# Side-chain substitutions in a nanobody against a YqgQ family protein

A phenylalanine is the most distinctive residue of the site examined here on the YqgQ family protein from Savagea. It lies near the end of a loop rich in aromatic residues, beside a helix bearing aliphatic, polar and acidic side chains.

Target sequence: MYIKHELNEMYDVQQLLKQFNIFVYFGDQEADCILMQSELKDLFDSGMLEREDYIRAAAIVRQRLNLIKQEK

Starting nanobody (VHH): QVQLQESGGGLVQAGGSLRLSCAASGRTSGLRIMGWFRQAPGKEREFVTAIHLRVGITNYADSVKGRFTISRDNAKNTAYLQMNSLKPEDTAVYYCAGSEGAIGVDPDSMQYWGQGTQVTVSS

Backbone model:
Amino acid sequence: MYIKHELNEMYDVQQLLKQFNIFVYFGDQEADCILMQSELKDLFDSGMLEREDYIRAAAIVRQRLNLIKQEK
Amino acid sequence: QVQLQESGGGLVQAGGSLRLSCAASGRTSGLRIMGWFRQAPGKEREFVTAIHLRVGITNYADSVKGRFTISRDNAKNTAYLQMNSLKPEDTAVYYCAGSEGAIGVDPDSMQYWGQGTQVTVSS
Repeated sequence: MYIKHELNEMYDVQQLLKQFNIFVYFGDQEADCILMQSELKDLFDSGMLEREDYIRAAAIVRQRLNLIKQEK
Repeated sequence: QVQLQESGGGLVQAGGSLRLSCAASGRTSGLRIMGWFRQAPGKEREFVTAIHLRVGITNYADSVKGRFTISRDNAKNTAYLQMNSLKPEDTAVYYCAGSEGAIGVDPDSMQYWGQGTQVTVSS
């Protein structure tokens, strides 16, 4: 279904979502993270994304979102 | 596959309000994003606002923040644009747009477009 890549940073999560034709550029950093979380969960719940990759990708997005919220 | 039809445009005095509607018909179950773009004569089409239909998150161009509000009614497959405190520079053809795969505000990311509705704001 998808090509597995190392998941270390936000760029990697964006590339993962891109394999599912999901491109998140809503123009606001916080909104982008929230939408990425939602899309990742949908992929996992539908069985398209393996649990290991979901857990790691979701953690990356959550950490970025927490940093963005602290700067606001 | 998906048809978008705008309505609600017209002539209004500066400071006034208009509400635009965009009805989606056809195979709408895959739509993720609906939004509005506008094009004034001699200018490029520019982003106004968009809403993620499931999550409800919105984004607004800086030029319309605080004056325009996007909303949706998923039961009717319709997005609304409430435009308040209108200015002459808001004069443009307003286009509804939609996307099934791209969750973005770039015109190139949109898959479906309406025919446009004219909004004219007189001073």

All structures and outcomes were computed rather than measured, with changes in binding read from how a structure prediction model rated each interface. Residues are numbered sequentially along each chain, not by an antibody scheme. Each mutant was built on and compared with the best design so far, called the reference.

## 1. Position 32 in CDR1

With tyrosine in place of Arg32, predicted affinity was lower than for the starting nanobody. A flexible cation had become a neutral aromatic residue, but neither design could be placed reliably on the target, so no contact explained the difference. Arg32 was kept.

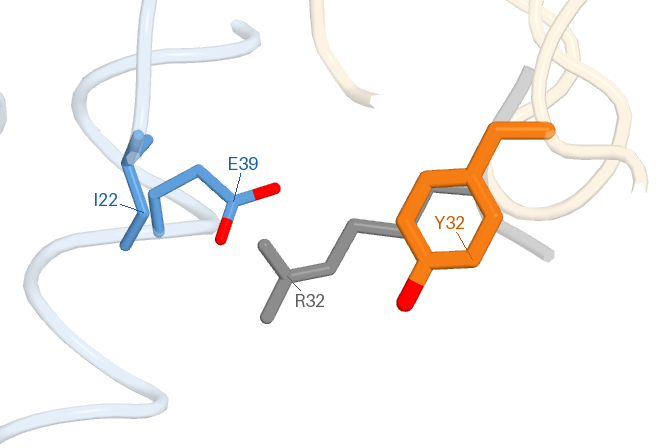
Tyrosine (orange, the new side chain) in place of Arg32 (gray, the old), with target residues Ile22 and Glu39 in blue. The close-ups each come from a single predicted structure, whose polar contacts are dashed; the discussion ignores those that don't recur across predictions.

## 2. Position 105 in CDR3

Tryptophan in place of Val105 was inferior by the score. The substitution greatly enlarged a hydrophobic side chain, but the binding geometry was uncertain before and after, leaving the cause unknown. The starting design remained the reference.

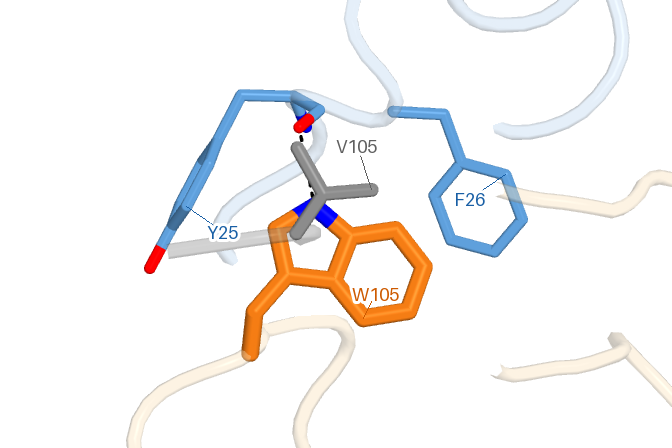
Tryptophan in place of Val105, shown with target Tyr25 and Phe26.

## 3. Position 57 in CDR2

With serine in place of Ile57, computed binding went down. Serine offers much less nonpolar surface than isoleucine, although without a dependable model of either complex the decline could not be traced to a contact. Ile57 stayed.

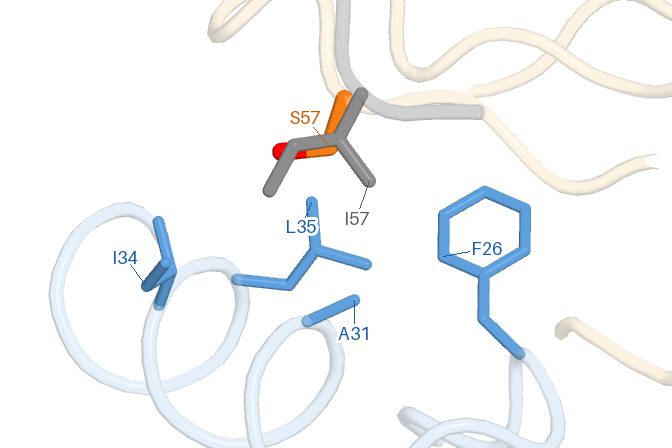
Serine in place of Ile57, with target Phe26, Ala31, Ile34 and Leu35.

## 4. Position 52 in CDR2

Tyrosine in place of His52 improved predicted binding, and this mutant became the reference. Unlike its parent, it had a well-defined position on the target. Tyr52 lay against Leu35 and Ser38 of the target helix and formed hydrogen bonds with Ser38 and Glu39. Tyrosine reaches farther than histidine, and its hydroxyl-tipped ring probably suited a surface where nonpolar and polar groups adjoin.

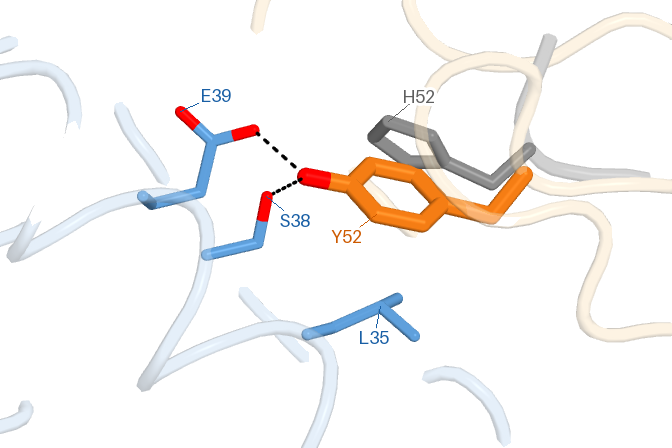
Tyrosine in place of His52, with target Leu35, Ser38 and Glu39.

## 5. Position 33 in CDR1

Leucine in place of Ile33 gave higher predicted affinity and was carried forward. Both isomers rested against target Phe26, but new packing appeared elsewhere, between binder Arg32 and target Ile22 and between binder Tyr52 and target Glu39. Moving the side-chain branch away from the backbone may have let the neighbouring residues settle closer to the target.

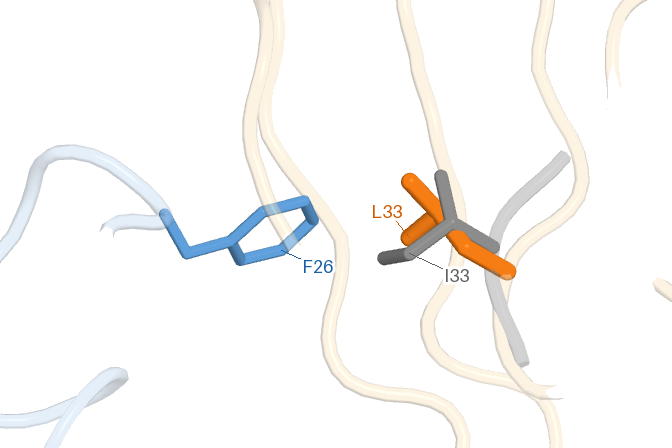
Leucine in place of Ile33, shown with target Phe26.

## 6. Position 52 in CDR2

With arginine in place of Tyr52, computed binding went down sharply. The tyrosine had engaged target Leu35, Ser38 and Glu39, whereas the mutant had no reliable placement. Although arginine can pair with glutamate, charge seemed a poor replacement for a rigid ring that supplied both packing and hydrogen bonds. Tyr52 was retained.

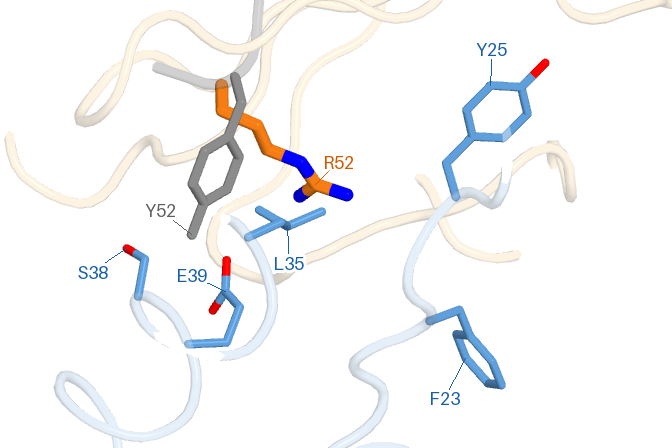
Arginine in place of Tyr52, with target Phe23, Tyr25, Leu35, Ser38 and Glu39.

## 7. Positions 57 and 101 in CDR2 and CDR3

Leucine in place of Ile57, together with phenylalanine in place of Gly101, greatly reduced predicted binding, and neither was kept. In the reference, Ile57 touched target Phe26, Ile34 and Leu35, while Gly101 shared a main-chain hydrogen bond with target Phe23. The mutant's orientation was uncertain. A bulky ring may have disturbed the backbone pairing, but this mutant could not separate the two substitutions.

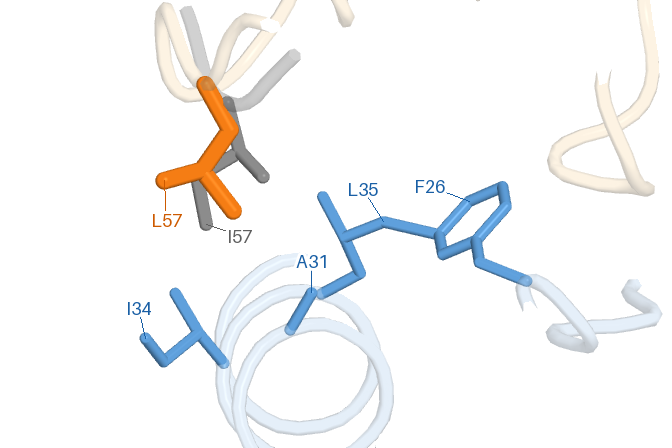
Leucine in place of Ile57, with target Phe26, Ala31, Ile34 and Leu35.

## 8. Position 57 in CDR2

The mutant with arginine in place of Ile57 was inferior by the score and was set aside. Arginine still reached target Phe26 and Leu35, but exchanged the contact with Ile34 for one with Ala31. Its aliphatic stem could mimic some of the isoleucine packing, while its charged tip was presumably less suited to this hydrophobic patch.

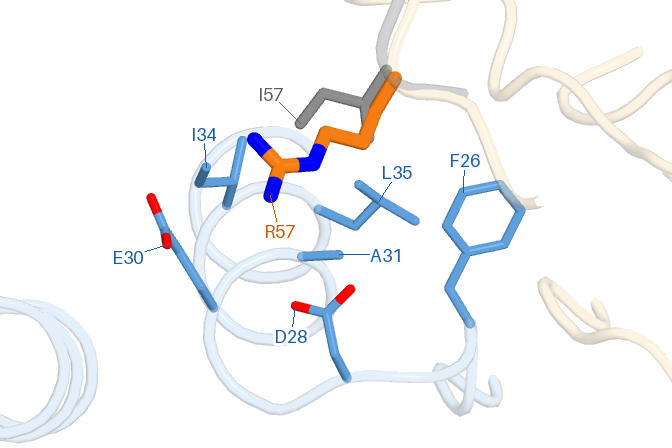
Arginine in place of Ile57, with target residues including Phe26, Ala31, Ile34 and Leu35.

## 9. Position 102 in CDR3

With phenylalanine in place of Ala102, computed binding went up, giving a new reference. Alanine had only grazed target Phe23 and Tyr25, whereas the ring packed against Phe23. Binder Ile103 also gained contact with target Phe26. The larger side chain probably covered aromatic surface that a methyl group had left exposed.

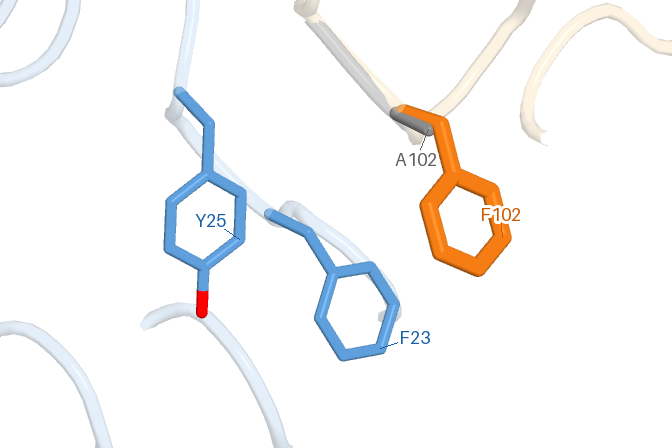
Phenylalanine in place of Ala102, with target Phe23 and Tyr25.

## 10. Position 105 in CDR3

Leucine in place of Val105 left predicted binding essentially unchanged. Either side chain met target Phe26, although binder Ile103 lost its contact with that ring in the mutant. The extra carbon apparently brought no net benefit, and Val105 stayed.

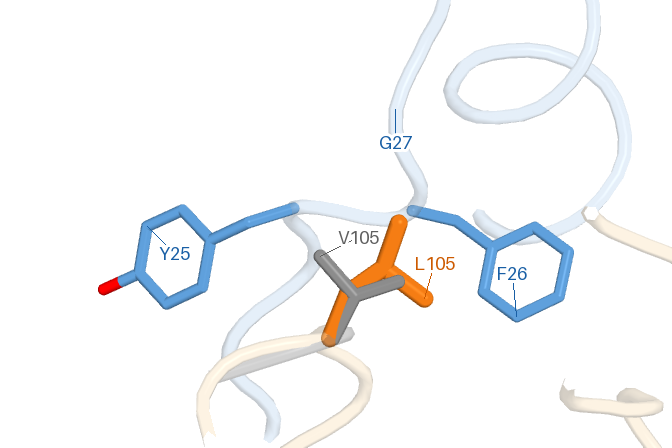
Leucine in place of Val105, with target Tyr25, Phe26 and Gly27.

## 11. Position 104 in CDR3

With leucine in place of Gly104, predicted affinity was much lower. Glycine had made only glancing contact with target Tyr25 and Phe26, and the mutant could no longer be positioned with confidence. There may have been too little room for leucine beside those rings, or the binder loop may have changed shape. The reference stood.

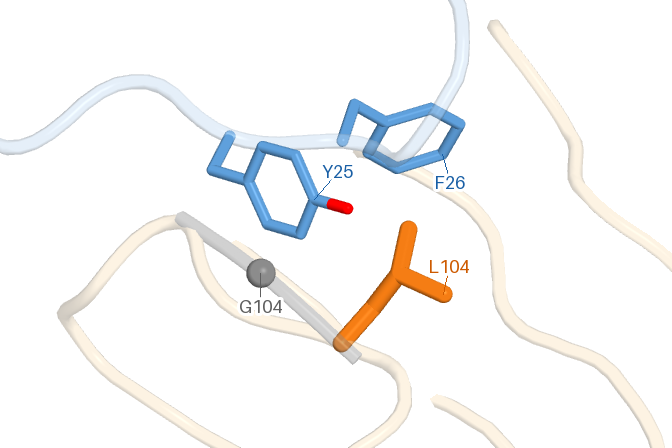
Leucine in place of Gly104, with target Tyr25 and Phe26.

## 12. Position 101 in CDR3

Glutamine in place of Gly101 was far inferior by the score and was discarded. The glycine backbone had been hydrogen-bonded to that of target Phe23, while the mutant yielded no trustworthy complex. Glycine allows close approach and unusual backbone angles, and a need for either would fit both this result and that of mutant 7.

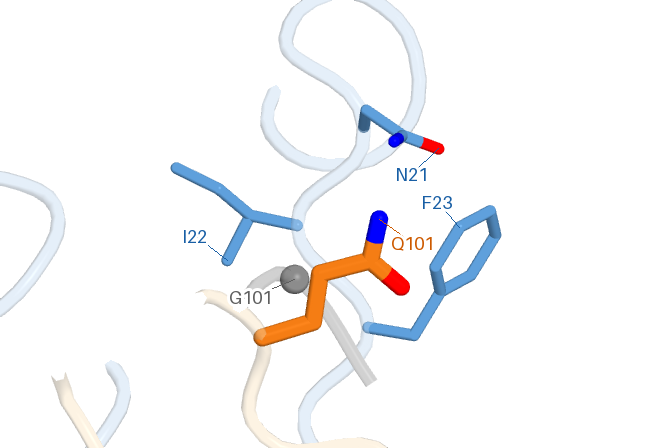
Glutamine in place of Gly101, with target Asn21, Ile22 and Phe23.

## 13. Positions 52 and 103 in CDR2 and CDR3

Histidine in place of Tyr52, combined with valine in place of Ile103, gave much lower predicted affinity, so the reference was kept. His52 still touched target Leu35 but lacked the tyrosine's packing against Ser38 and its hydrogen bonds to Ser38 and Glu39. Val103 preserved the main-chain bonds to target Phe23, Tyr25 and Phe26 and the packing against Phe26, yet no longer reached Val24, Leu35 or Glu39.

The salt bridge from binder Arg54 to target Glu39 also disappeared, while binder Val55 and Ile57 gained contacts with target Leu35 and Ala31, respectively. Both shorter side chains plausibly loosened the fit against the helix, in proportions that remained unknown.

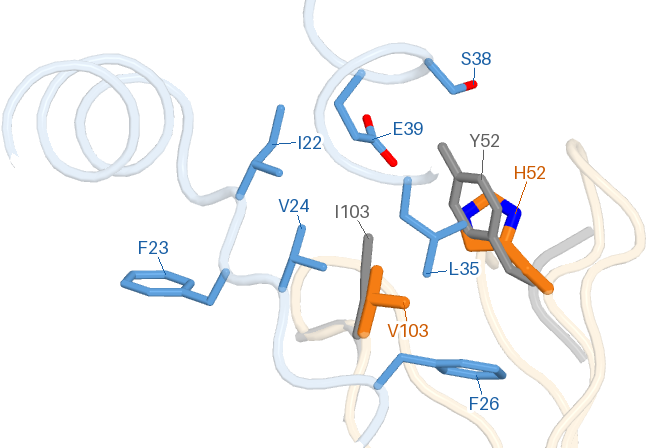
Histidine in place of Tyr52 and valine in place of Ile103, with target residues including Val24, Phe26, Leu35, Ser38 and Glu39.

## 14. Positions 52 and 104 in CDR2 and CDR3

With phenylalanine in place of Tyr52 and arginine in place of Gly104, computed binding went down steeply, and neither was adopted. The mutant's position on the target was unresolved. Phenylalanine lacks the hydroxyl available for bonding to target Ser38 and Glu39, and arginine added bulk where glycine had brushed Tyr25 and Phe26. Since leucine at position 104 had caused a large decline alone, the missing hydroxyl was not necessarily responsible.

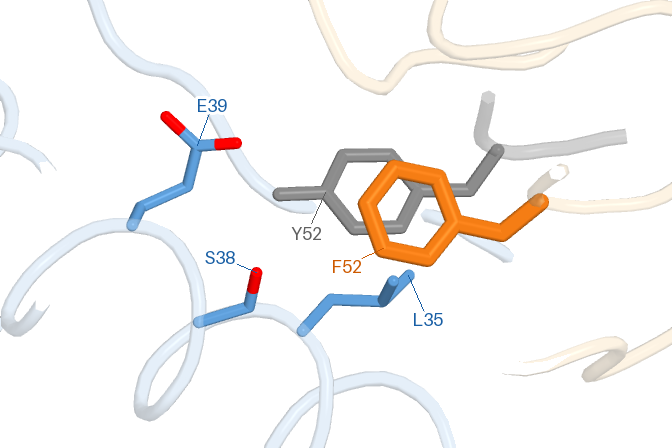
Phenylalanine in place of Tyr52, with target Leu35, Ser38 and Glu39.

## 15. Position 104 in CDR3

Methionine in place of Gly104 strongly reduced predicted binding and was not retained. The reference, with glycine just skimming target Tyr25 and Phe26, gave way to a complex of doubtful geometry. Because unbranched methionine fared like leucine, size seemed a likelier cause than branching.

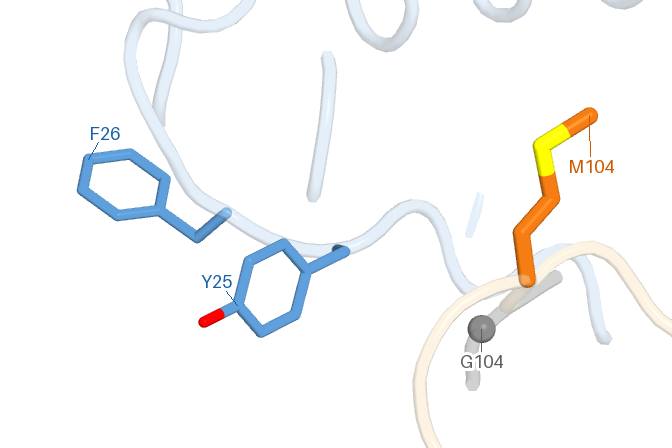
Methionine in place of Gly104, with target Tyr25 and Phe26.

## 16. Positions 55 and 104 in CDR2 and CDR3

The mutant with leucine in place of Val55 and serine in place of Gly104 was superior by the score and became the reference. Val55 had scarcely reached target Ile34 and Ser38, whereas Leu55 packed against Ser38. Ser104 rested on target Tyr25, which glycine had only brushed. Binder Arg54 gained a hydrogen bond to target Ser38, and binder Ile103 lost its packing against target Phe26. Serine was apparently small enough to fit where longer residues had not, but the gain could not be assigned to either substitution alone.

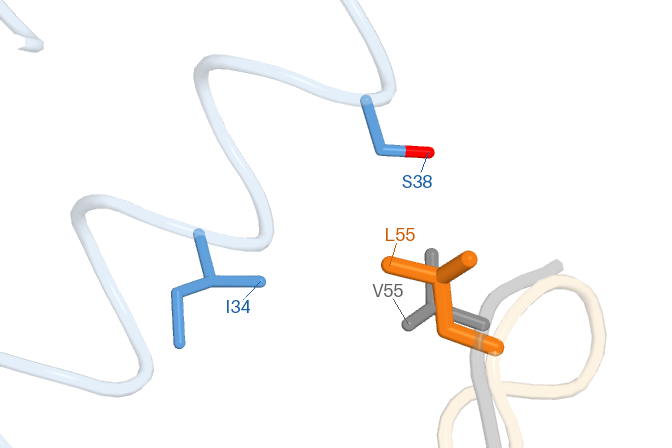
Leucine in place of Val55, with target Ile34 and Ser38.

## 17. Position 103 in CDR3

With leucine in place of Ile103, predicted affinity was about the same, and isoleucine was kept. Leucine reproduced the main-chain hydrogen bonds to target Phe23, Tyr25 and Phe26 as well as the packing against Val24, Leu35 and Glu39. Given the contacts that valine had lacked in mutant 13, reach seemed more important here than the position of the branch.

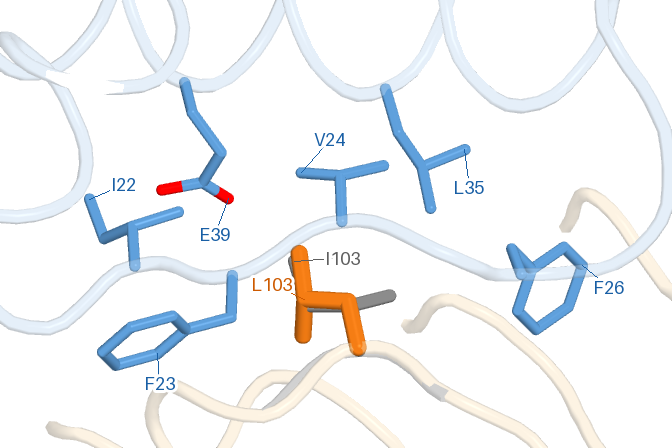
Leucine in place of Ile103, with target residues including Phe23, Val24, Phe26, Leu35 and Glu39.

## The resulting design and the preferences of the site

The best design overall was mutant 16, whose predicted affinity was far higher than that of the starting nanobody and whose interface was modelled with confidence. It differed from the start in carrying Leu33, Tyr52, Leu55, Phe102 and Ser104.

Final sequence: QVQLQESGGGLVQAGGSLRLSCAASGRTSGLRLMGWFRQAPGKEREFVTAIYLRLGITNYADSVKGRFTISRDNAKNTAYLQMNSLKPEDTAVYYCAGSEGFISVDPDSMQYWGQGTQVTVSS

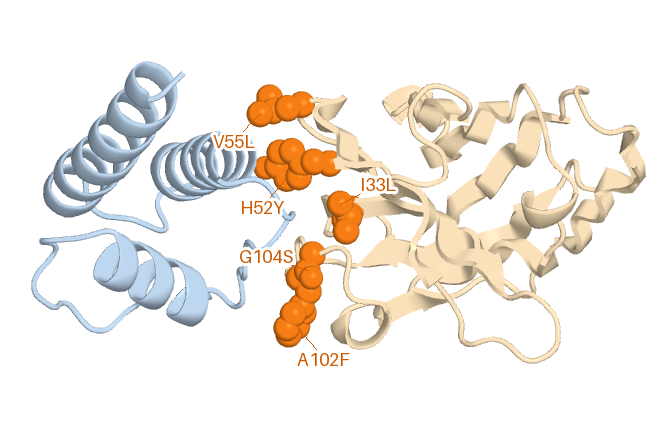
The whole final complex, with the target in pale blue, the binder in pale orange and the side chains that differ from the start as orange spheres.

Along the target's aromatic loop, the predictions favored backbone pairing supported by hydrophobic packing. Binder Gly101 and Ile103 supplied the main-chain hydrogen bonds, an aromatic ring at position 102 covered target Phe23, and a small serine at 104 met Tyr25. Target Phe26 was surrounded by binder Leu33, Ala50, Ile57 and Val105, all aliphatic, and by Asn59, which also bonded to its backbone. Isoleucine or leucine served at position 103, as did valine or leucine at 105.

Along the helix, the predictions favored mixed chemistry, most clearly a tyrosine at binder position 52 that packed against target Leu35 and hydrogen-bonded to Ser38 and Glu39. Binder Leu55 added packing against target Ser38. Positive side chains matched the target's acids, with binder Arg32 forming a salt bridge to Glu39 and binder Arg54 to both Glu39 and Asp42.

The substitutions to avoid, on these predictions, were arginine at binder positions 52 and 57, a sizeable side chain in place of Gly101, and long side chains at 104. Within CDR3, added bulk was favored at position 102, while positions 101 and 104 were best kept small.